The target was a peptidoglycan DD-metalloendopeptidase family protein from Betaproteobacteria, and the sequence used may represent a single domain of it. Its binding site lay across several strands and their neighboring loops.

Target sequence: MAASRARGVFIRARQGQEVKAIATGRVVFADWLRGFGNLLIVDHGGGYMSLYGNNEALRQPGDTVRAGDVVASVGASGGQEESGLYFEMRHQGKPFDPLQWAPPH

The starting binder was a 92-residue miniprotein: SKRLENLLKNLEALAYLVEDLKTQKEMKKLIKELIKEIKKTKSTDMKIYEKAFLRIVKALVKLGYSQEEADEFVEMVRDEVEKIPKEIKKEQ

Modelled complex:
Amino acid sequence: MAASRARGVFIRARQGQEVKAIATGRVVFADWLRGFGNLLIVDHGGGYMSLYGNNEALRQPGDTVRAGDVVASVGASGGQEESGLYFEMRHQGKPFDPLQWAPPH
Amino acid sequence: SKRLENLLKNLEALAYLVEDLKTQKEMKKLIKELIKEIKKTKSTDMKIYEKAFLRIVKALVKLGYSQEEADEFVEMVRDEVEKIPKEIKKEQ
Repeated sequence: MAASRARGVFIRARQGQEVKAIATGRVVFADWLRGFGNLLIVDHGGGYMSLYGNNEALRQPGDTVRAGDVVASVGASGGQEESGLYFEMRHQGKPFDPLQWAPPH
Repeated sequence: SKRLENLLKNLEALAYLVEDLKTQKEMKKLIKELIKEIKKTKSTDMKIYEKAFLRIVKALVKLGYSQEEADEFVEMVRDEVEKIPKEIKKEQ
């Protein structure tokens, strides 16, 4: 019944293509994680986080990033057959549709 | 070391992967206690940390997660913890 909510999206892209932070924040995770491959997590404050999977991270936990900063490059580390970026937004731990979010300045 | 500091931060961040705020708060607490034990003992013996893993499983089940869901989360925690003692050993 409740399995219809989207967790994240897969965005086709060339391997090596730049991945940019969607908003200002702090990197809180940057390593391989079961189920995500190489995963980057940025904390934007207010309970908002962005997750960038199937990539090669260029940042480390503790780094501050601004919207548009290059934070990773596209890869296939998550076991995907096509190159691309896995992208997910969360609010207070719960995934939500990233098209519904307007980042703060 | 920088690598070790990053691993500890990664471990702390795993709590954010749970989807319930009450569970997230409890997981943050339990993971912080695990991090304190790692910093205190600096041991490569994973048996030292098994009690902390069991506490995390019990907390998740008590908060309504299935045994399988709790085991999956603890596997993520264990995977991160296993990197830390290896990094400590390299510094010796």

The site combined nonpolar side chains, including Val28, Phe29, Leu33 and Met49, with charged ones, including Asp31, Arg34 and Arg90. The binder met it mainly through helices 1 and 4.

All structures and binding outcomes described here were computed rather than measured. Each trial mutated the best binder so far, called the parent sequence.

## Trial 1

Arg3 to Asp, Val18 to Ile, Asp79 to Glu and Glu80 to Asp were checked together in silico and looked like a large downgrade. In the parent, binder Asp79 formed a salt bridge with target Arg34, while binder Arg3 and Glu80 lay near target Asp31. Added negative charge or altered side-chain reach may have hurt, but the variant had no reliable bound structure to inspect.

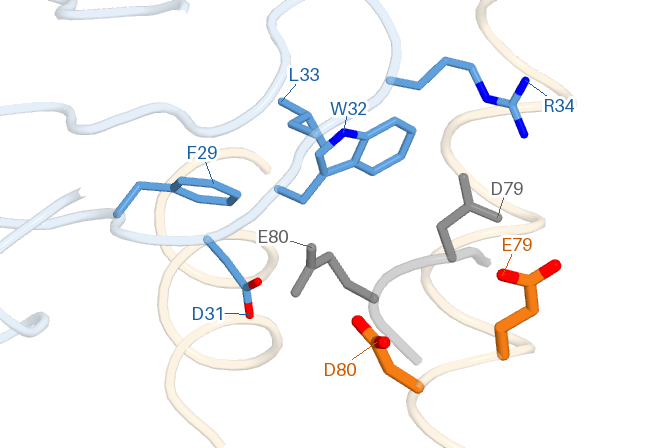
Glu80 to Asp and Asp79 to Glu are overlaid on the parent's pose near target Phe29, Asp31 and Arg34, with old side chains gray, new ones orange and target residues blue. The close-ups each come from a single predicted structure, whose polar contacts are dashed; a bond that most other predictions lack is treated as absent in the text.

## Trial 2

After Lys9 to Met, Ala13 to Phe, Tyr16 to Ala and Leu21 to Thr, predicted affinity was greatly reduced. Binder Ala13 had rested against target Val28 and Phe29, where a ring might not fit, and shortening Tyr16 would remove packing on target Met49. The variant could not be placed confidently, and these effects could not be separated.

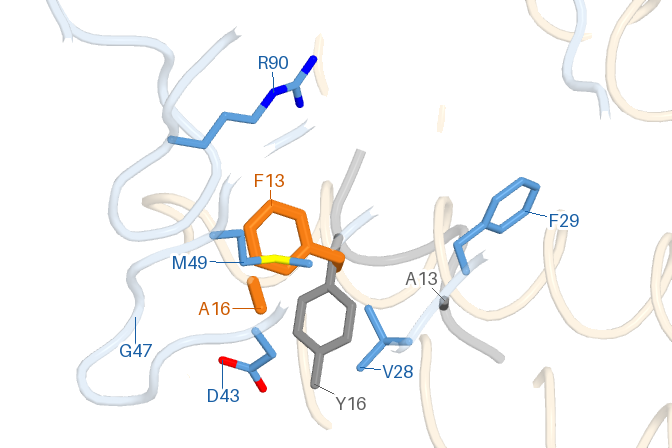
Ala13 to Phe and Tyr16 to Ala are overlaid on the parent's pose near target Val28, Phe29 and Met49.

## Trial 3

With Lys2 to Tyr and Asn10 to Met introduced, modeled affinity fell sharply. Binder Lys2 had no stable contact, whereas Asn10 packed against target Phe29 and hydrogen-bonded to target Asp31 and the Ala30 backbone. No dependable complex emerged, plausibly because methionine lacks the amide that made those bonds.

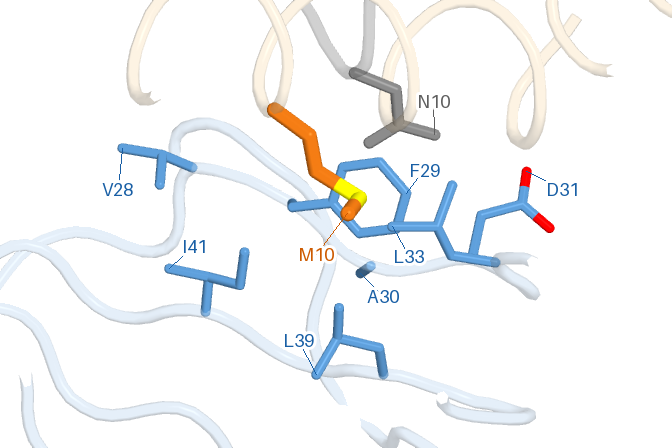
Asn10 to Met is overlaid on the parent's pose near target Phe29, Ala30 and Asp31.

## Trial 4

Leu17 to Gln with Glu75 to Gln was predicted to be strongly unfavorable for binding. Binder Leu17 had bonded to target Arg90 through its backbone, which glutamine could also do, but neutralizing Glu75 ruled out its salt bridge with target Arg34. That lost charge, or the new polarity at position 17, might explain the unresolved binding mode.

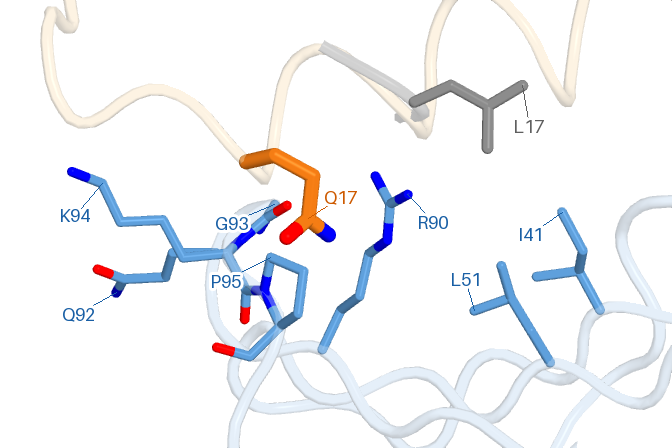
Leu17 to Gln is overlaid on the parent's pose near target Ile41, Leu51 and Arg90.

## Trial 5

Asn6 to Leu with Gln24 to Asn appeared, in the model, to be a major setback. Binder Asn6 had hydrogen-bonded to target Gln60 and packed against Pro61, while binder Gln24 only grazed the target. Leucine could not supply that bond, a possible reason why no convincing complex formed.

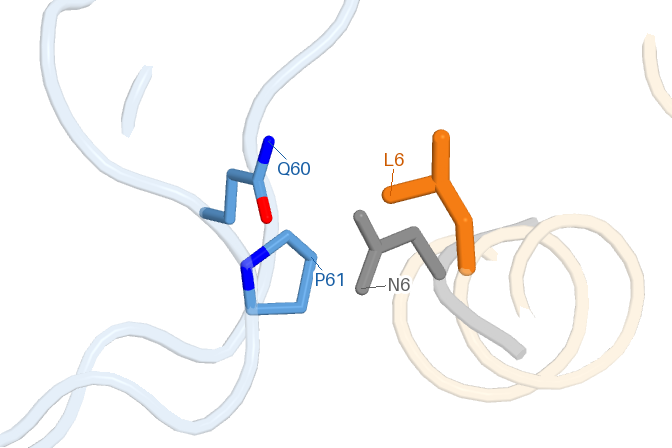
Asn6 to Leu is overlaid on the parent's pose beside target Gln60 and Pro61.

## Trial 6

Computed affinity after Tyr16 to Lys alone was much lower. The binder's tyrosine had lain against target Met49, and without it the binding mode became uncertain. A flexible, charged chain was probably a poor substitute for a ring on this nonpolar surface.

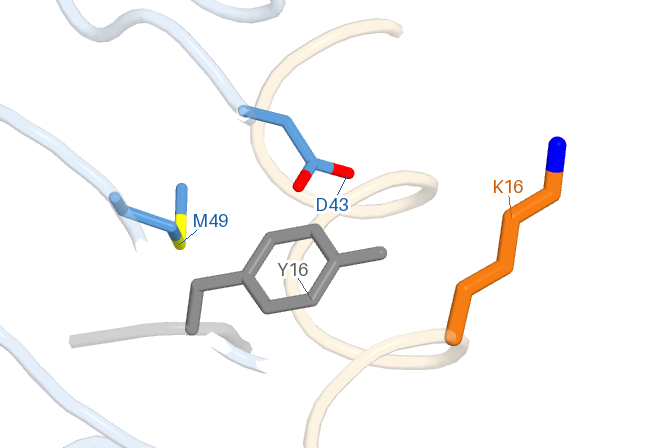
Tyr16 to Lys is overlaid on the parent's pose near target Asp43 and Met49.

## Trial 7

With Asn10 to Leu and Leu14 to Ile in place, predicted affinity dropped steeply. Binder Leu14 had packed against target Phe29 and Leu33. Isoleucine kept its nonpolar character, so losing the hydrogen bonds of binder Asn10 was the likelier cause, although no trustworthy structure confirmed this.

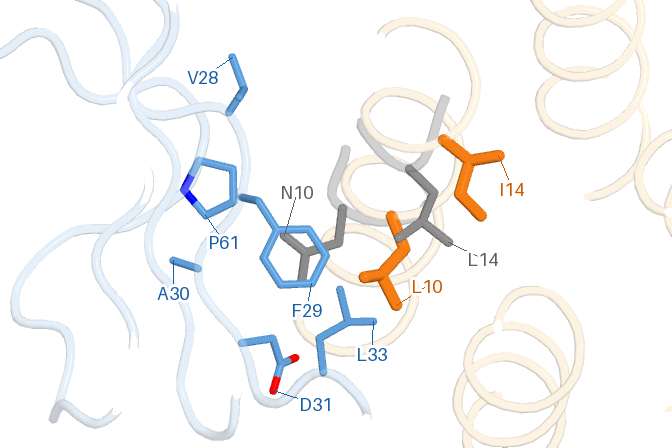
Asn10 to Leu and Leu14 to Ile are overlaid on the parent's pose near target Phe29, Ala30 and Leu33.

## Trial 8

Met76 to Trp was computed to be highly unfavorable in this parent. The methionine, on binder helix 4, had packed against target Leu33. The bulkier variant found no well-defined position on the target, and the contacts did not explain why.

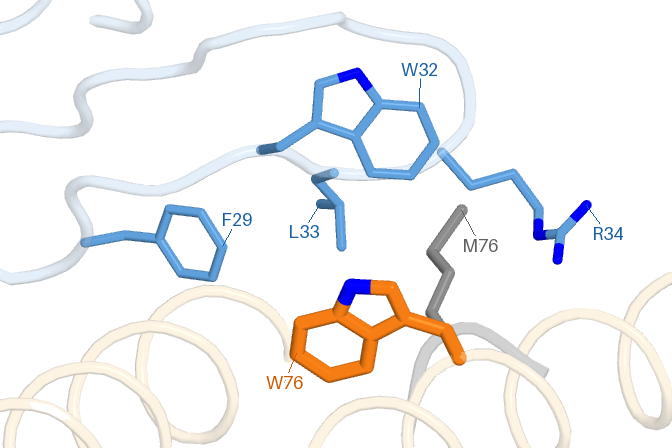
Met76 to Trp is overlaid on the parent's pose near target Leu33 and Arg34.

## Trial 9

Asn6 to Met with Asn10 to Tyr looked like a severe downgrade in silico. Both amides on binder helix 1 were removed, probably along with their hydrogen bonds to target Gln60, Ala30 and Asp31. The complex could not be modeled reliably, and the starting design remained the parent sequence.

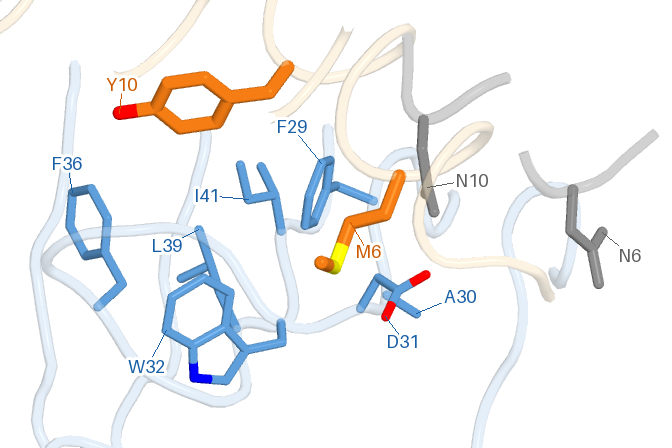
Asn10 to Tyr and Asn6 to Met are overlaid on the parent's pose, with target Phe29, Ala30 and Asp31 shown.

## Trial 10

After Glu19 to Gly and Glu75 to Asp, predicted affinity improved. Binder loop residue 19 gave up a salt bridge with target Arg7 and packing on Pro95, while binder residue 75 went from bridging target Arg34 to packing against it. Binder Asn10 also lost its bond to target Asp31.

In exchange, binder Tyr16, Leu17 and Met76 gained packing against target Val28, Ile41 and Arg34, respectively. The binder may have settled more snugly, though neither mutation could be credited alone. Both entered the parent sequence.

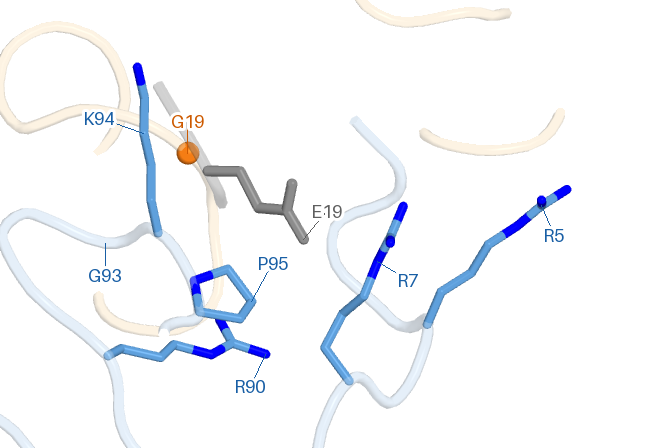
Glu19 to Gly is shown near target Arg7, Gly93 and Pro95.

## Trial 11

With Leu14 to Ile, Met76 to His, Glu80 to Met and Lys83 to Glu introduced, modeled affinity held roughly steady. Binder His76 hydrogen-bonded to the backbone of target Arg34, and Met80 replaced a charge repulsion at target Asp31 with packing on Phe29 and Leu33. However, binder Ile14 only brushed that nonpolar pair, and Glu83 forfeited the salt bridge to target Asp31. Gains and losses apparently canceled, and the parent was kept.

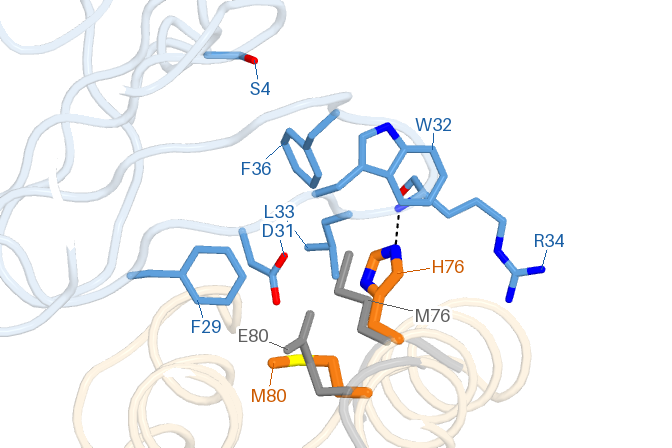
Met76 to His and Glu80 to Met are shown near target Phe29, Asp31, Leu33 and Arg34.

## Trial 12

Gly19 to Asp was predicted to favor binding. Glycine had scarcely reached the target, whereas aspartate formed salt bridges with target Arg5 and Arg90. Binder Tyr16 and Val18 also gained backbone hydrogen bonds to Arg90, although Leu17 lost its packing on target Ile41. A short acidic side chain seemed to suit this basic patch, and the mutation was carried forward.

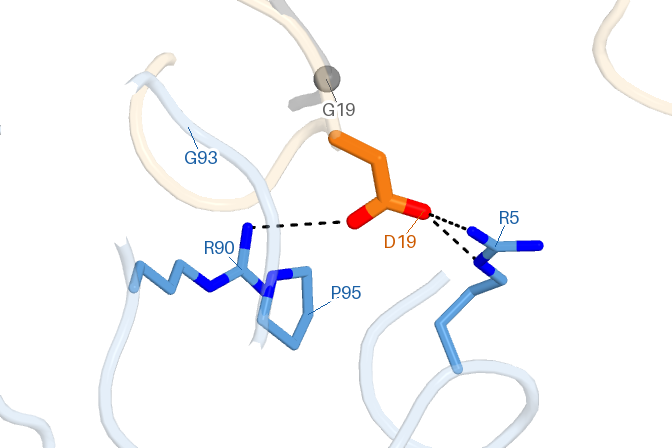
Gly19 to Asp is shown with target Arg5 and Arg90.

## Trial 13

Val18 to Ile, Ala52 to Ser, Met76 to Trp and Glu80 to Met together looked like an upgrade in silico. Binder Trp76 kept the packing on target Leu33 and Arg34, reached Phe36 and hydrogen-bonded to the Arg34 backbone. Binder Met80 packed against target Asp31 without the former repulsion, Ile18 made only slight contact, and Ser52 made no stable contact.

Elsewhere, binder Leu17 packed against target Phe36 and Ile41, and Asp75 formed a salt bridge with target Arg34, though Asp19 lost its bridge to target Arg90. All four mutations entered the parent sequence. Since Trp76 had fared badly alone in trial 8, its effect apparently depended on the surrounding sequence.

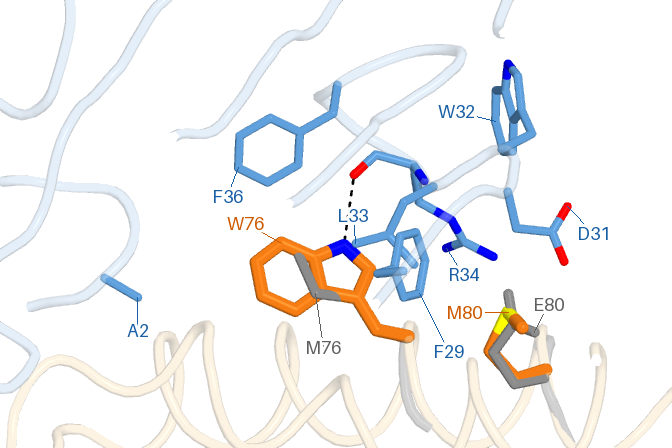
Met76 to Trp and Glu80 to Met are shown near target Asp31, Leu33, Arg34 and Phe36.

## Trial 14

Following Asn10 to Gln, Tyr16 to Trp, Leu17 to Trp and Asp19 to His, expected affinity was far lower. Two adjacent tryptophans may have crowded the binder against target Val28, Met49, Phe36 and Ile41. Glutamine might also have been too long to bond with the target's Ala30 backbone. Without a credible bound structure, the cause remained open.

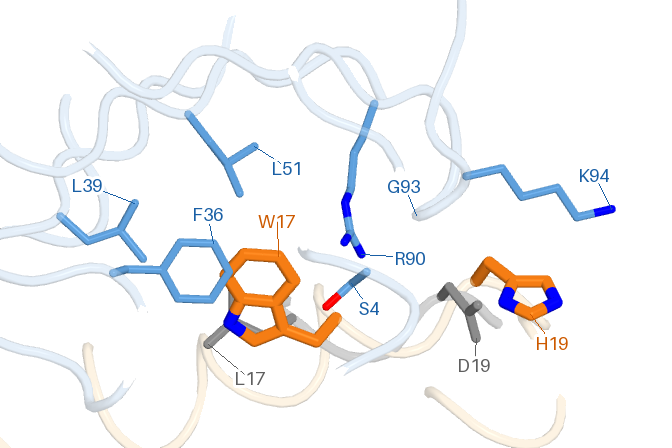
Leu17 to Trp and Asp19 to His are shown near target Phe36, Arg90 and Lys94.

## Trial 15

With Leu14 to Gly introduced, computed affinity fell substantially. Leucine had covered target Phe29 and Leu33, but glycine made only marginal contact with Phe29. Binder Leu17 now packed against that pair instead of target Phe36 and Ile41, and binder Asp19 lost a backbone bond to target Lys94. The missing side chain probably left a gap, and glycine may also have weakened helix 1.

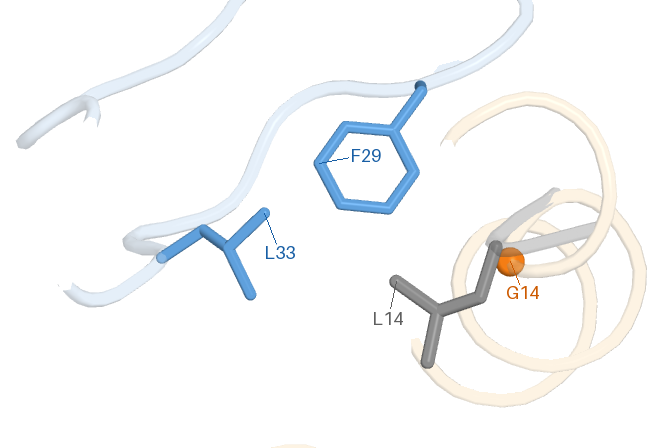
Leu14 to Gly is shown beside target Phe29 and Leu33.

## Trial 16

Leu7 to Phe, Leu21 to Gly, Glu69 to Tyr and Asp79 to Asn were together predicted to be about neutral. Binder Tyr69 packed against target Ala2 and Ala3, replacing contact with Met1 and a hydrogen bond to Ala2. Binder Gly21 traded packing on target Gln92 for a backbone hydrogen bond. Binder Asn79 lost the salt bridge to target Arg34, while Asp20 gained one with target Lys94. These exchanges seemed to balance, and none was retained.

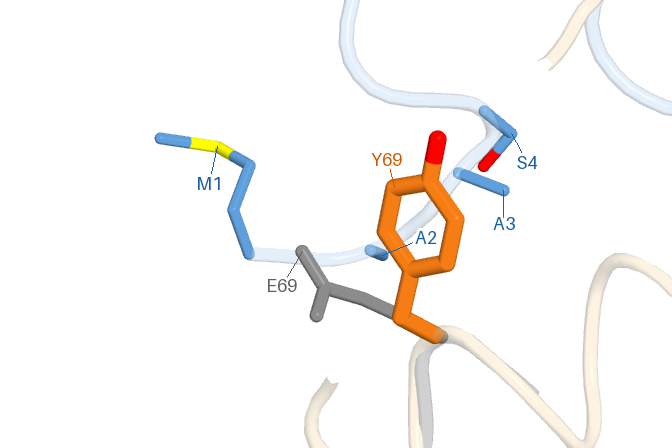
Glu69 to Tyr is shown near target Met1, Ala2 and Ala3.

## Trial 17

Asn6 to Ile, Leu7 to Tyr, Tyr16 to Ile and Gly64 to Met looked like a large downgrade when modeled together. Binder positions 7 and 64 had offered little or no contact. The likelier losses were the hydrogen bond from Asn6 to target Gln60 and the ring of Tyr16 against target Val28 and Met49, but the variant's placement was too uncertain to tell.

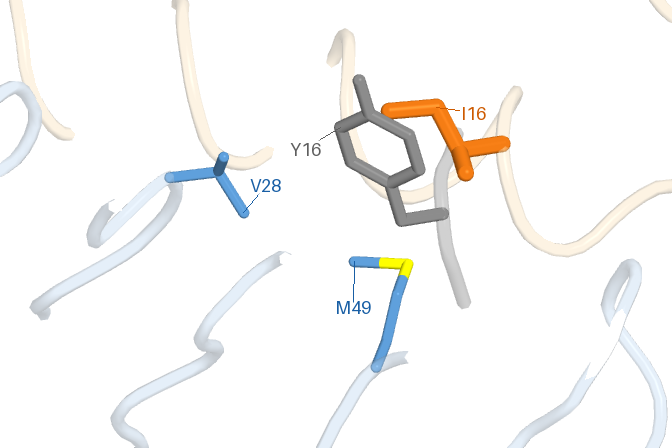
Tyr16 to Ile is overlaid on the parent's pose beside target Val28 and Met49.

## The final design

The best design came from trial 13, with a confidently modeled interface and far better predicted binding than the start. Its net mutations were Val18 to Ile, Glu19 to Asp, Ala52 to Ser, Glu75 to Asp, Met76 to Trp and Glu80 to Met.

Final sequence: SKRLENLLKNLEALAYLIDDLKTQKEMKKLIKELIKEIKKTKSTDMKIYEKSFLRIVKALVKLGYSQEEADEFVDWVRDMVEKIPKEIKKEQ

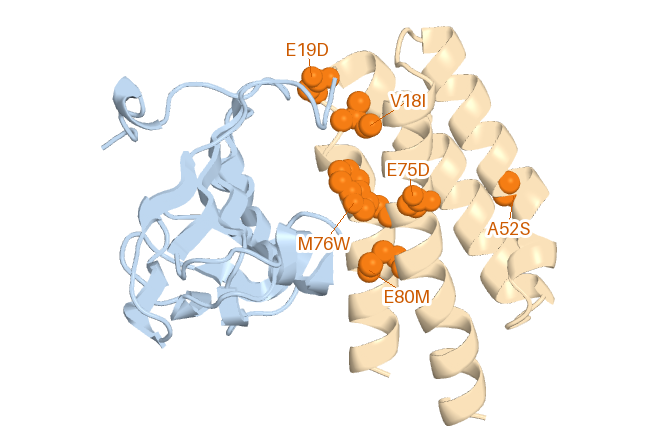
The final complex is shown with the target pale blue, the binder pale orange and side chains that differ from the start as orange spheres.

On binder helix 1, the predictions favored Leu14 against target Phe29 and Leu33, Tyr16 against Val28 and Met49, and Leu17 against Phe36 and Ile41, with backbone bonds from positions 16 and 17 to target Arg90. They also favored keeping the short amides of binder Asn6 and Asn10, which bonded to target Gln60 and the Ala30 backbone, although neither was mutated alone. In the following loop, aspartate was preferred to glycine at position 19.

On binder helix 4, the favored arrangement placed acidic residues 75 and 79 beside target Arg34, and uncharged Met80 and basic Lys83 beside target Asp31. Trp76 covered target Leu33 and Phe36, but was favored only in combination with other mutations. The predictions argued most directly against removing the side chain at binder position 14 or putting lysine at 16, and more tentatively against replacing either asparagine or adding bulk at positions 13, 16 and 17.